Design review of a minibinder against a MoaD/ThiS family protein

The target is a MoaD/ThiS family protein from Desulfarculaceae.

Target sequence: MRVELSQAFEKAAGVPCLDISLPGPVSLRELLELLARERAFFAKYLSYQDDALLGAHLSVFCAGRLLKLDDAVDDGDTVKLFLPVTGG

Starting binder sequence: SKERYERVKKLFEEAKKEIDEKLKGRDPDYIERFRTLFNNTEEITLYRVEYFGGNGVDIEKNVKDFLEYLIILADPSVPDEEFDKALKRIMKLQ

All structures and binding outcomes described here are computed, not measured.

Trial 1 makes four substitutions in the starting binder: Y30M, I44Y, D80Q and K88D. On helix 2, Y30 rests on target L66, and I44 on target P84 and V85. On helix 4, D80 has no steady partner and K88 grazes target K80. Predicted affinity rises, and this design becomes the parent, the base for further substitutions. M30 moves to target R65, Y44 keeps V85, Q80 stays free, and D88 forms a salt bridge with target K80. Turning a like-charge pairing into an attractive one plausibly helps, though its share cannot be separated.

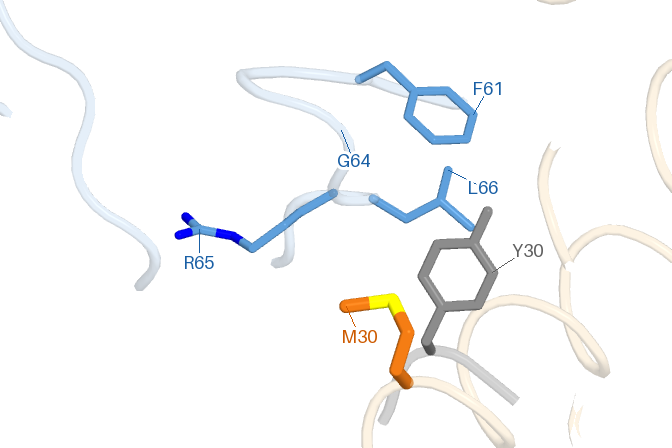
Y30M near target F61, G64, R65 and L66, with the old side chain gray, the new one orange and target residues blue. In every panel, a dashed line is a polar contact in that particular model; a bond that most other predictions lack is treated as absent in the text.

Trial 2 combines M30Y, T36N and L87V. M30 lies against target R65, T36 has no regular contact, and L87 covers target F61, K80 and F82. The modelled interaction gets stronger, and all three substitutions carry forward. Y30 returns to target L66, N36 brushes target G55, and V87 keeps F61 and K80. Binder F66 now reaches target F82, while binder Q80 meets target A63 and binder D84 hydrogen-bonds to the target's G64 backbone. The smaller valine may let helix 4 settle closer.

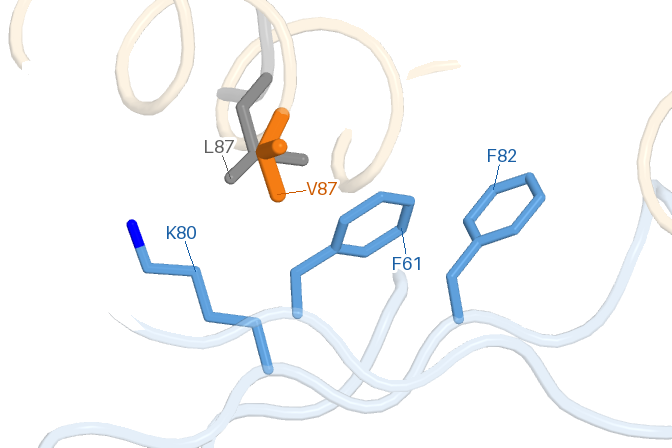
L87V beside target F61, K80 and F82.

Trial 3 tests R33K, N36A and R48L, all on helix 2. R33 lies across target L66 and K68 and hydrogen-bonds to the L66 backbone, N36 skims target G55, and R48 touches target G88. Predicted affinity falls sharply, and the parent stays. No reliable binding pose emerges. Lysine keeps the charge but lacks arginine's flat, hydrogen-bonding guanidinium group, which is one possible cause among the three changes.

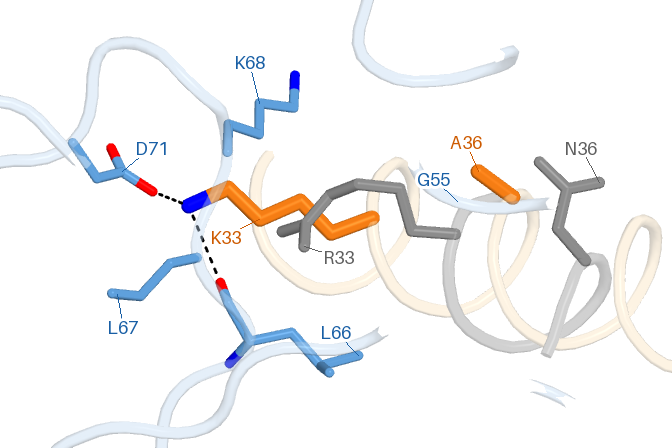
R33K and N36A near target G55, L66, L67, K68 and D71.

Trial 4 introduces D29S, R33E, L73I and I90E. D29 forms a salt bridge with target K68, beside R33's contacts with L66 and K68. L73, on helix 3, touches target F61, and I90 sits against target F61 and F82. The modelled interaction becomes far weaker, so the set is dropped. The binder's placement is uncertain. Losing the salt bridge and putting a carboxylate against two aromatic rings could each be costly.

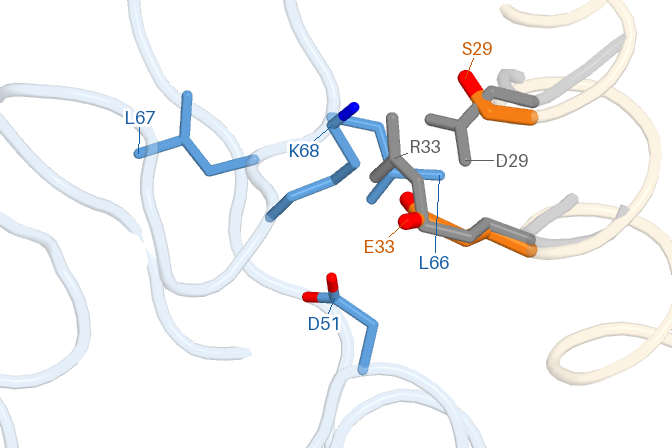
R33E and D29S, overlaid on the parent's pose, with target D51, L66, L67 and K68.

Trial 5 pairs Q80D with M91F. Q80 touches target A63, while M91 nestles among target E4, L5, S6, K80, L81 and F82 and shares a backbone hydrogen bond with target Q7. Predicted affinity drops steeply, and neither substitution is kept. D80 shifts to target G64. F91 retains most of methionine's contacts but trades E4 for F61, which binder I90 no longer reaches. A rigid ring may crowd a site that suits a flexible chain, although Q80D could also contribute.

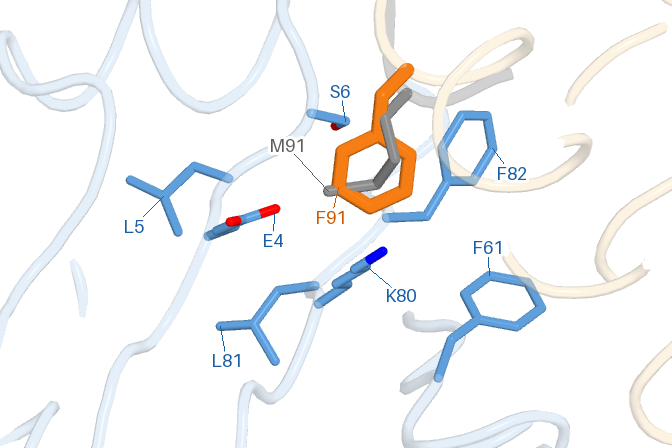
M91F among target E4, L5, S6, F61, K80, L81 and F82.

Trial 6 makes N55K in a loop and N62D on helix 3. Neither asparagine has a steady target contact. The modelled interaction weakens, leaving the parent unchanged. K55 remains free, D62 touches target G87, and binder F66 loses target F82. That lost aromatic contact may matter, but its link to either substitution is unclear.

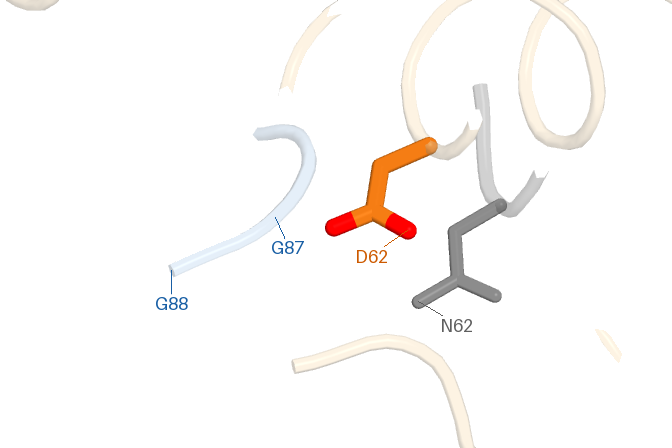
N62D near target G87 and G88.

Trial 7 brings together Y30L, R33K, F34M and L93A. Y30 and R33 both lean on target L66, with R33 also reaching K68. F34 only grazes L66, and L93 is similarly light on target Q7. Predicted affinity falls a long way, and the variant is set aside. It has no dependable pose. Three of the substitutions remodel the cluster around target L66, so disruption there is a reasonable guess.

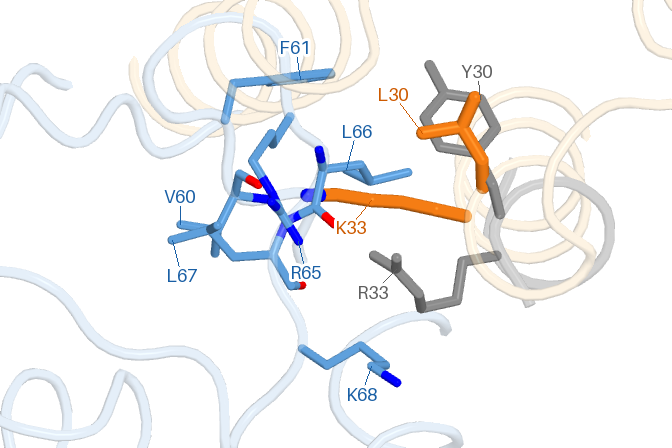
R33K and Y30L, overlaid on the parent's pose, with target V60, F61, R65, L66, L67 and K68.

Trial 8 couples T41S with N62D. T41, on helix 2, touches target V85, and N62 has no regular partner. Predicted affinity is essentially unchanged, and the parent is retained. S41 lightly brushes target F82 and P84, while D62 makes no steady contact. The threonine methyl group appears dispensable. Since N62D is tolerated here, suspicion for trial 6 leans toward N55K.

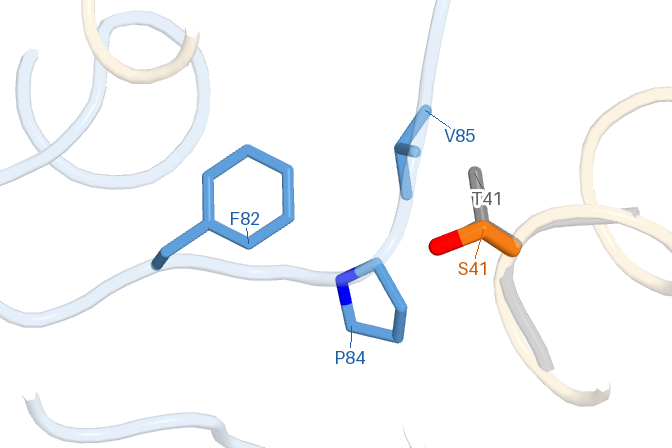
T41S beside target F82, P84 and V85.

Trial 9 combines T41S with T45I, one helical turn along. T41 rests on target V85, while T45 has no lasting contact in the parent. The modelled interaction strengthens, making this the new parent. S41 again skims target F82 and P84, and I45 has no steady partner. The gains lie elsewhere: binder N36 meets target A56, binder Q80 adds target G64, and binder F83 adds target R65. Comparison with trial 8 points toward T45I, perhaps acting through the binder's own packing, though that trial also carried N62D.

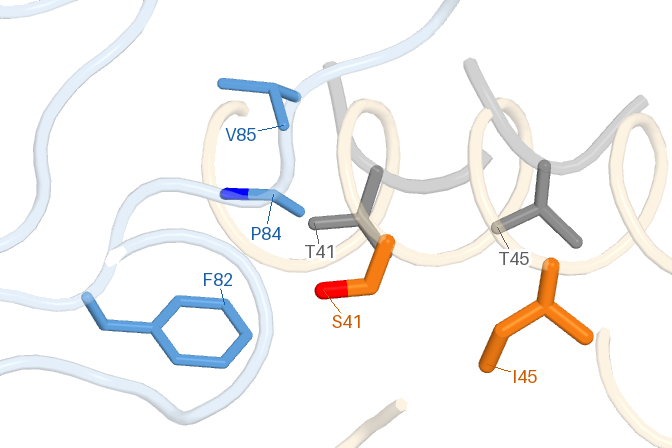
T41S and T45I near target F82, P84 and V85.

Trial 10 tries R33M, N40L, E43M and F83I. R33 spans target L66 and K68, N40 hydrogen-bonds to the target's A56 backbone, E43 grazes target T86, and F83 covers target F61, G64 and R65. Predicted affinity is much lower, so the parent stands. The binder shifts, with M33 keeping L66 and K68, L40 touching target A56 and V85, M43 free, and I83 holding only F61. The added hydrophobic groups seem not to replace the lost hydrogen bond and the broad aromatic face.

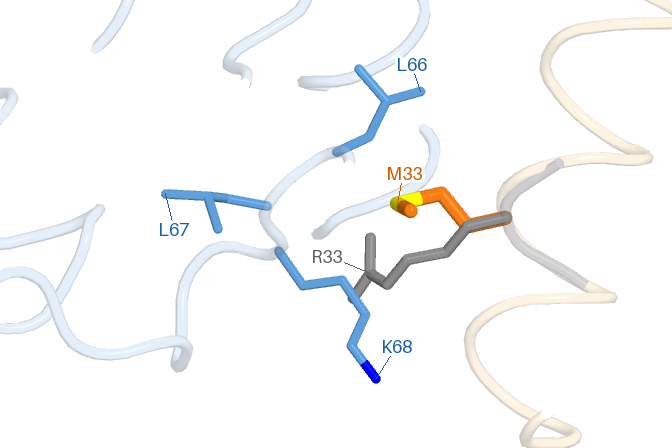
R33M near target L66, L67 and K68, with the old binder overlaid on the new pose.

Trial 11 consists of R33K, N40K, D84Y and L93I. R33 contacts target L66 and K68, N40 and D84 hydrogen-bond to the target backbone at A56 and G64 respectively, and L93 brushes target Q7. D84 also touches target A63. The modelled interaction gets much weaker, and nothing carries forward. No trustworthy pose is found. Replacing two short hydrogen-bonding side chains with larger ones may unseat both helices, and R33K is again a suspect.

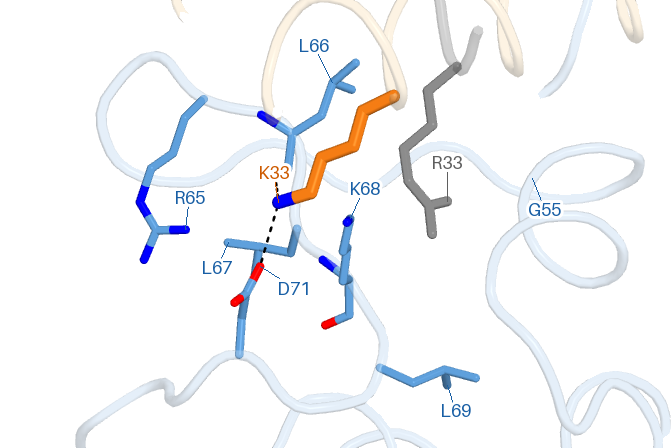
R33K near target G55, R65, L66, L67, K68, L69 and D71.

Trial 12 applies N55K, I59F and F83K. N55 and I59 have no regular target partners, whereas F83 lies over target F61, G64 and R65. Predicted affinity declines heavily, and the parent remains. In a displaced pose, K55 is free, F59 skims target G88, and K83 only brushes F61 and G64. Lysine offers no ring to pair with F61 and brings positive charge near R65, which probably contributes.

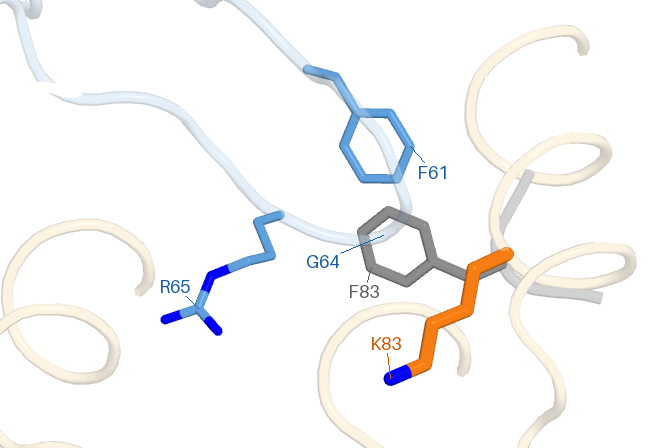
F83K beside target F61, G64 and R65.

Trial 13 makes R33S, Y47K and F83A. R33 rests on target L66 and K68, Y47 on target G87, and F83 on target F61, G64 and R65. The modelled interaction is weaker, and the substitutions are discarded. The binder repositions, with S33 keeping L66, K47 free and A83 grazing F61. New salt bridges, from binder D27 to target R65 and binder E32 to target K68, may explain why the loss is milder than in other trials that change position 33 or 83.

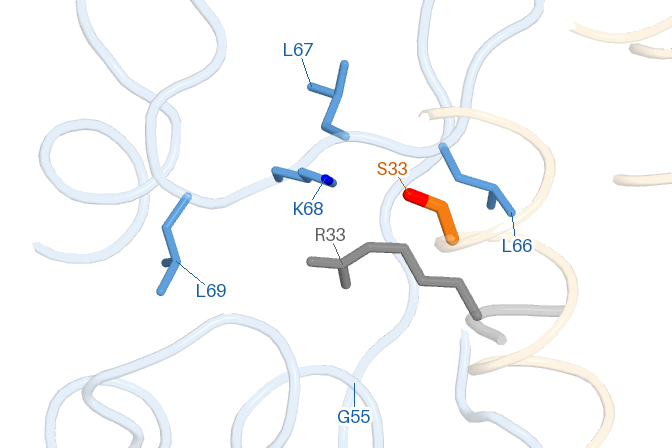
R33S near target G55, L66, L67, K68 and L69.

Trial 14 tests N40S, Y44K and D88E. N40 bonds to the target's A56 backbone, and Y44 lies along target P84, V85 and T86. D88 pairs with target K80 while sitting close to the like-charged target E4. Predicted affinity plunges, so the parent is kept. The complex has no well-defined pose. Serine may be too short for the hydrogen bond, lysine may cover proline and valine poorly, and glutamate could reach nearer to E4.

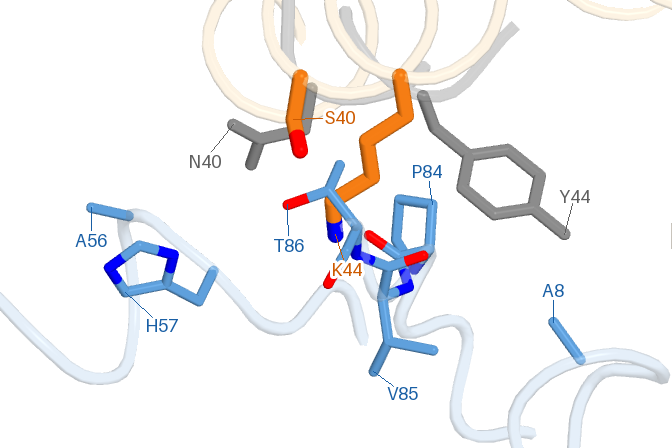
Y44K and N40S, overlaid on the parent's pose, with target A8, A56, H57, P84, V85 and T86.

Trial 15 changes helix 4 with Q80E and F83M. Q80 touches target A63 and G64, and F83 touches target F61, G64 and R65. The modelled interaction weakens greatly, and the pair is not adopted. E80 keeps both partners and M83 loses R65, while the binder moves and its Y44 leaves target P84. Every replacement of F83 has come with a shifted pose, suggesting that the ring helps set the docking position, though none was tested alone.

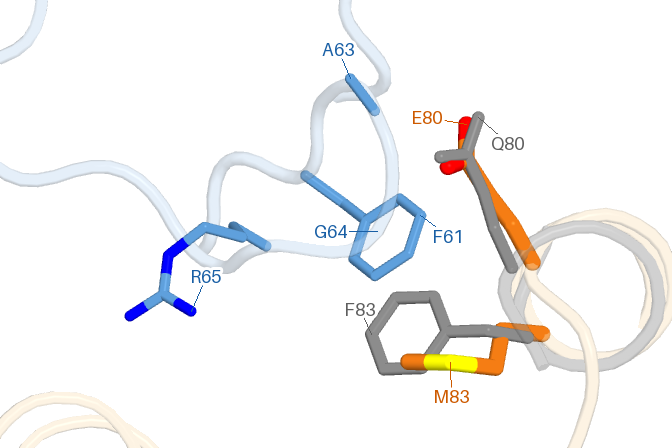
F83M and Q80E near target F61, A63, G64 and R65.

Trial 16 pairs D29E with L37H on helix 2. D29 contacts target K68, and L37 presses against target F82. A large fall in predicted affinity leaves the parent in place. The binder cannot be positioned with confidence. D29E preserves the charge, so a polar histidine against the phenylalanine is the likelier cause, although the two are not separated.

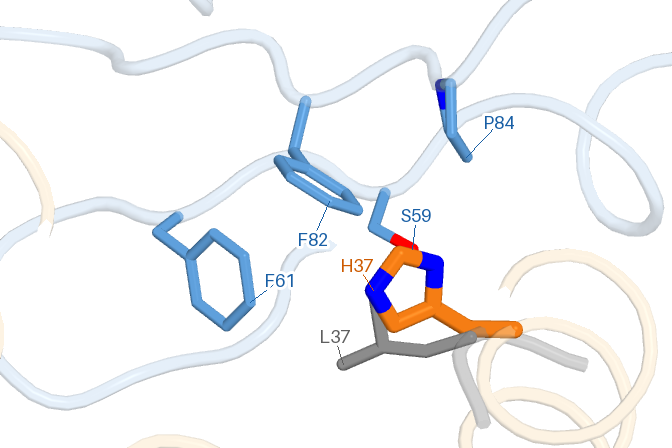
L37H, overlaid on the parent's pose, with target S59, F61, F82 and P84.

Trial 17 introduces E43L and I45S. E43 lightly touches target T86, and I45 has no steady partner. The modelled interaction ends up far weaker, and both are dropped. L43 is free and S45 hydrogen-bonds to target T86, but the binder shifts, losing the bond from its N40 to target A56 and the contact of its F66 with target F82. Together with trial 9, this suggests that position 45 serves better as hydrophobic support than as a polar contact.

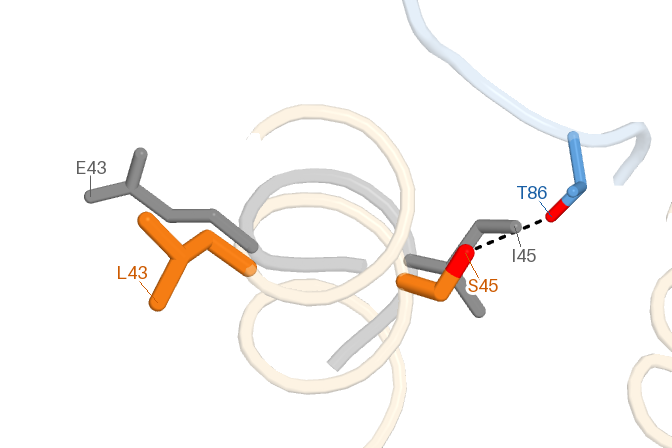
I45S and E43L near target T86, with the old binder overlaid on the new pose.

Trial 18 combines D29S, N36Q, L73F and L93M. D29 meets target K68, N36 target A56 and L73 target F61, while L93 brushes target Q7. Predicted affinity falls markedly, and the parent holds. No convincing pose results. Serine removes the charge facing K68, and the larger residues at 36 and 73 may overfill close contacts.

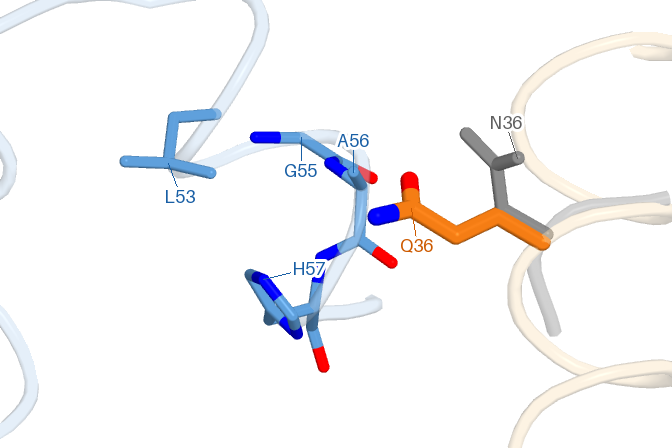
N36Q, overlaid on the parent's pose, with target L53, G55, A56 and H57.

The best design overall comes from trial 9 and differs from the start by T36N, T41S, I44Y, T45I, D80Q, L87V and K88D. Its predicted affinity is far higher than the starting binder's, and its interface is modelled with confidence.

Final binder sequence: SKERYERVKKLFEEAKKEIDEKLKGRDPDYIERFRNLFNNSEEYILYRVEYFGGNGVDIEKNVKDFLEYLIILADPSVPQEEFDKAVDRIMKLQ

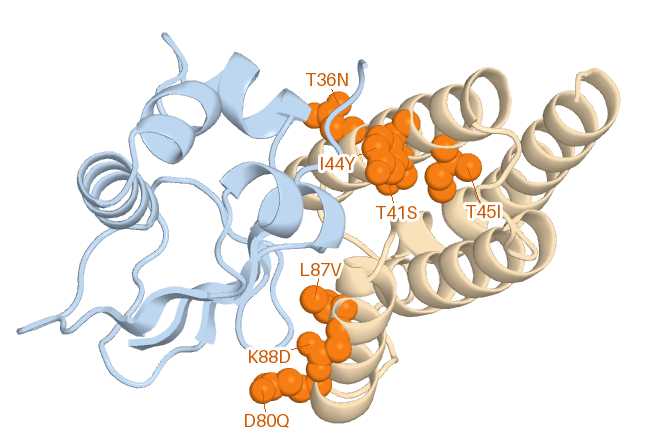
The final complex, with the target pale blue, the binder pale orange and side chains that differ from the start shown as orange spheres.

The predictions favor a hydrophobic core around target F61 and F82, supplied by binder L37, F66, L73, F83, V87 and I90. They favor an aromatic ring at binder position 83 and a flexible methionine at 91, where the binder meets the target's strands. Along helix 2, the preferred arrangement has binder D29, Y30 and R33 over target L66 and K68, binder Y44 along target P84 to T86, and a supporting isoleucine at 45. Short polar side chains suit the edges: binder N40 and D84 bond to the target backbone, and binder D88 complements target K80.

The predictions argue against polar or charged groups in the core, larger residues at its close contacts, and replacing binder R33, even with lysine. Because every trial changes several residues, these preferences are inferred from combinations, and single substitutions would be needed to confirm them.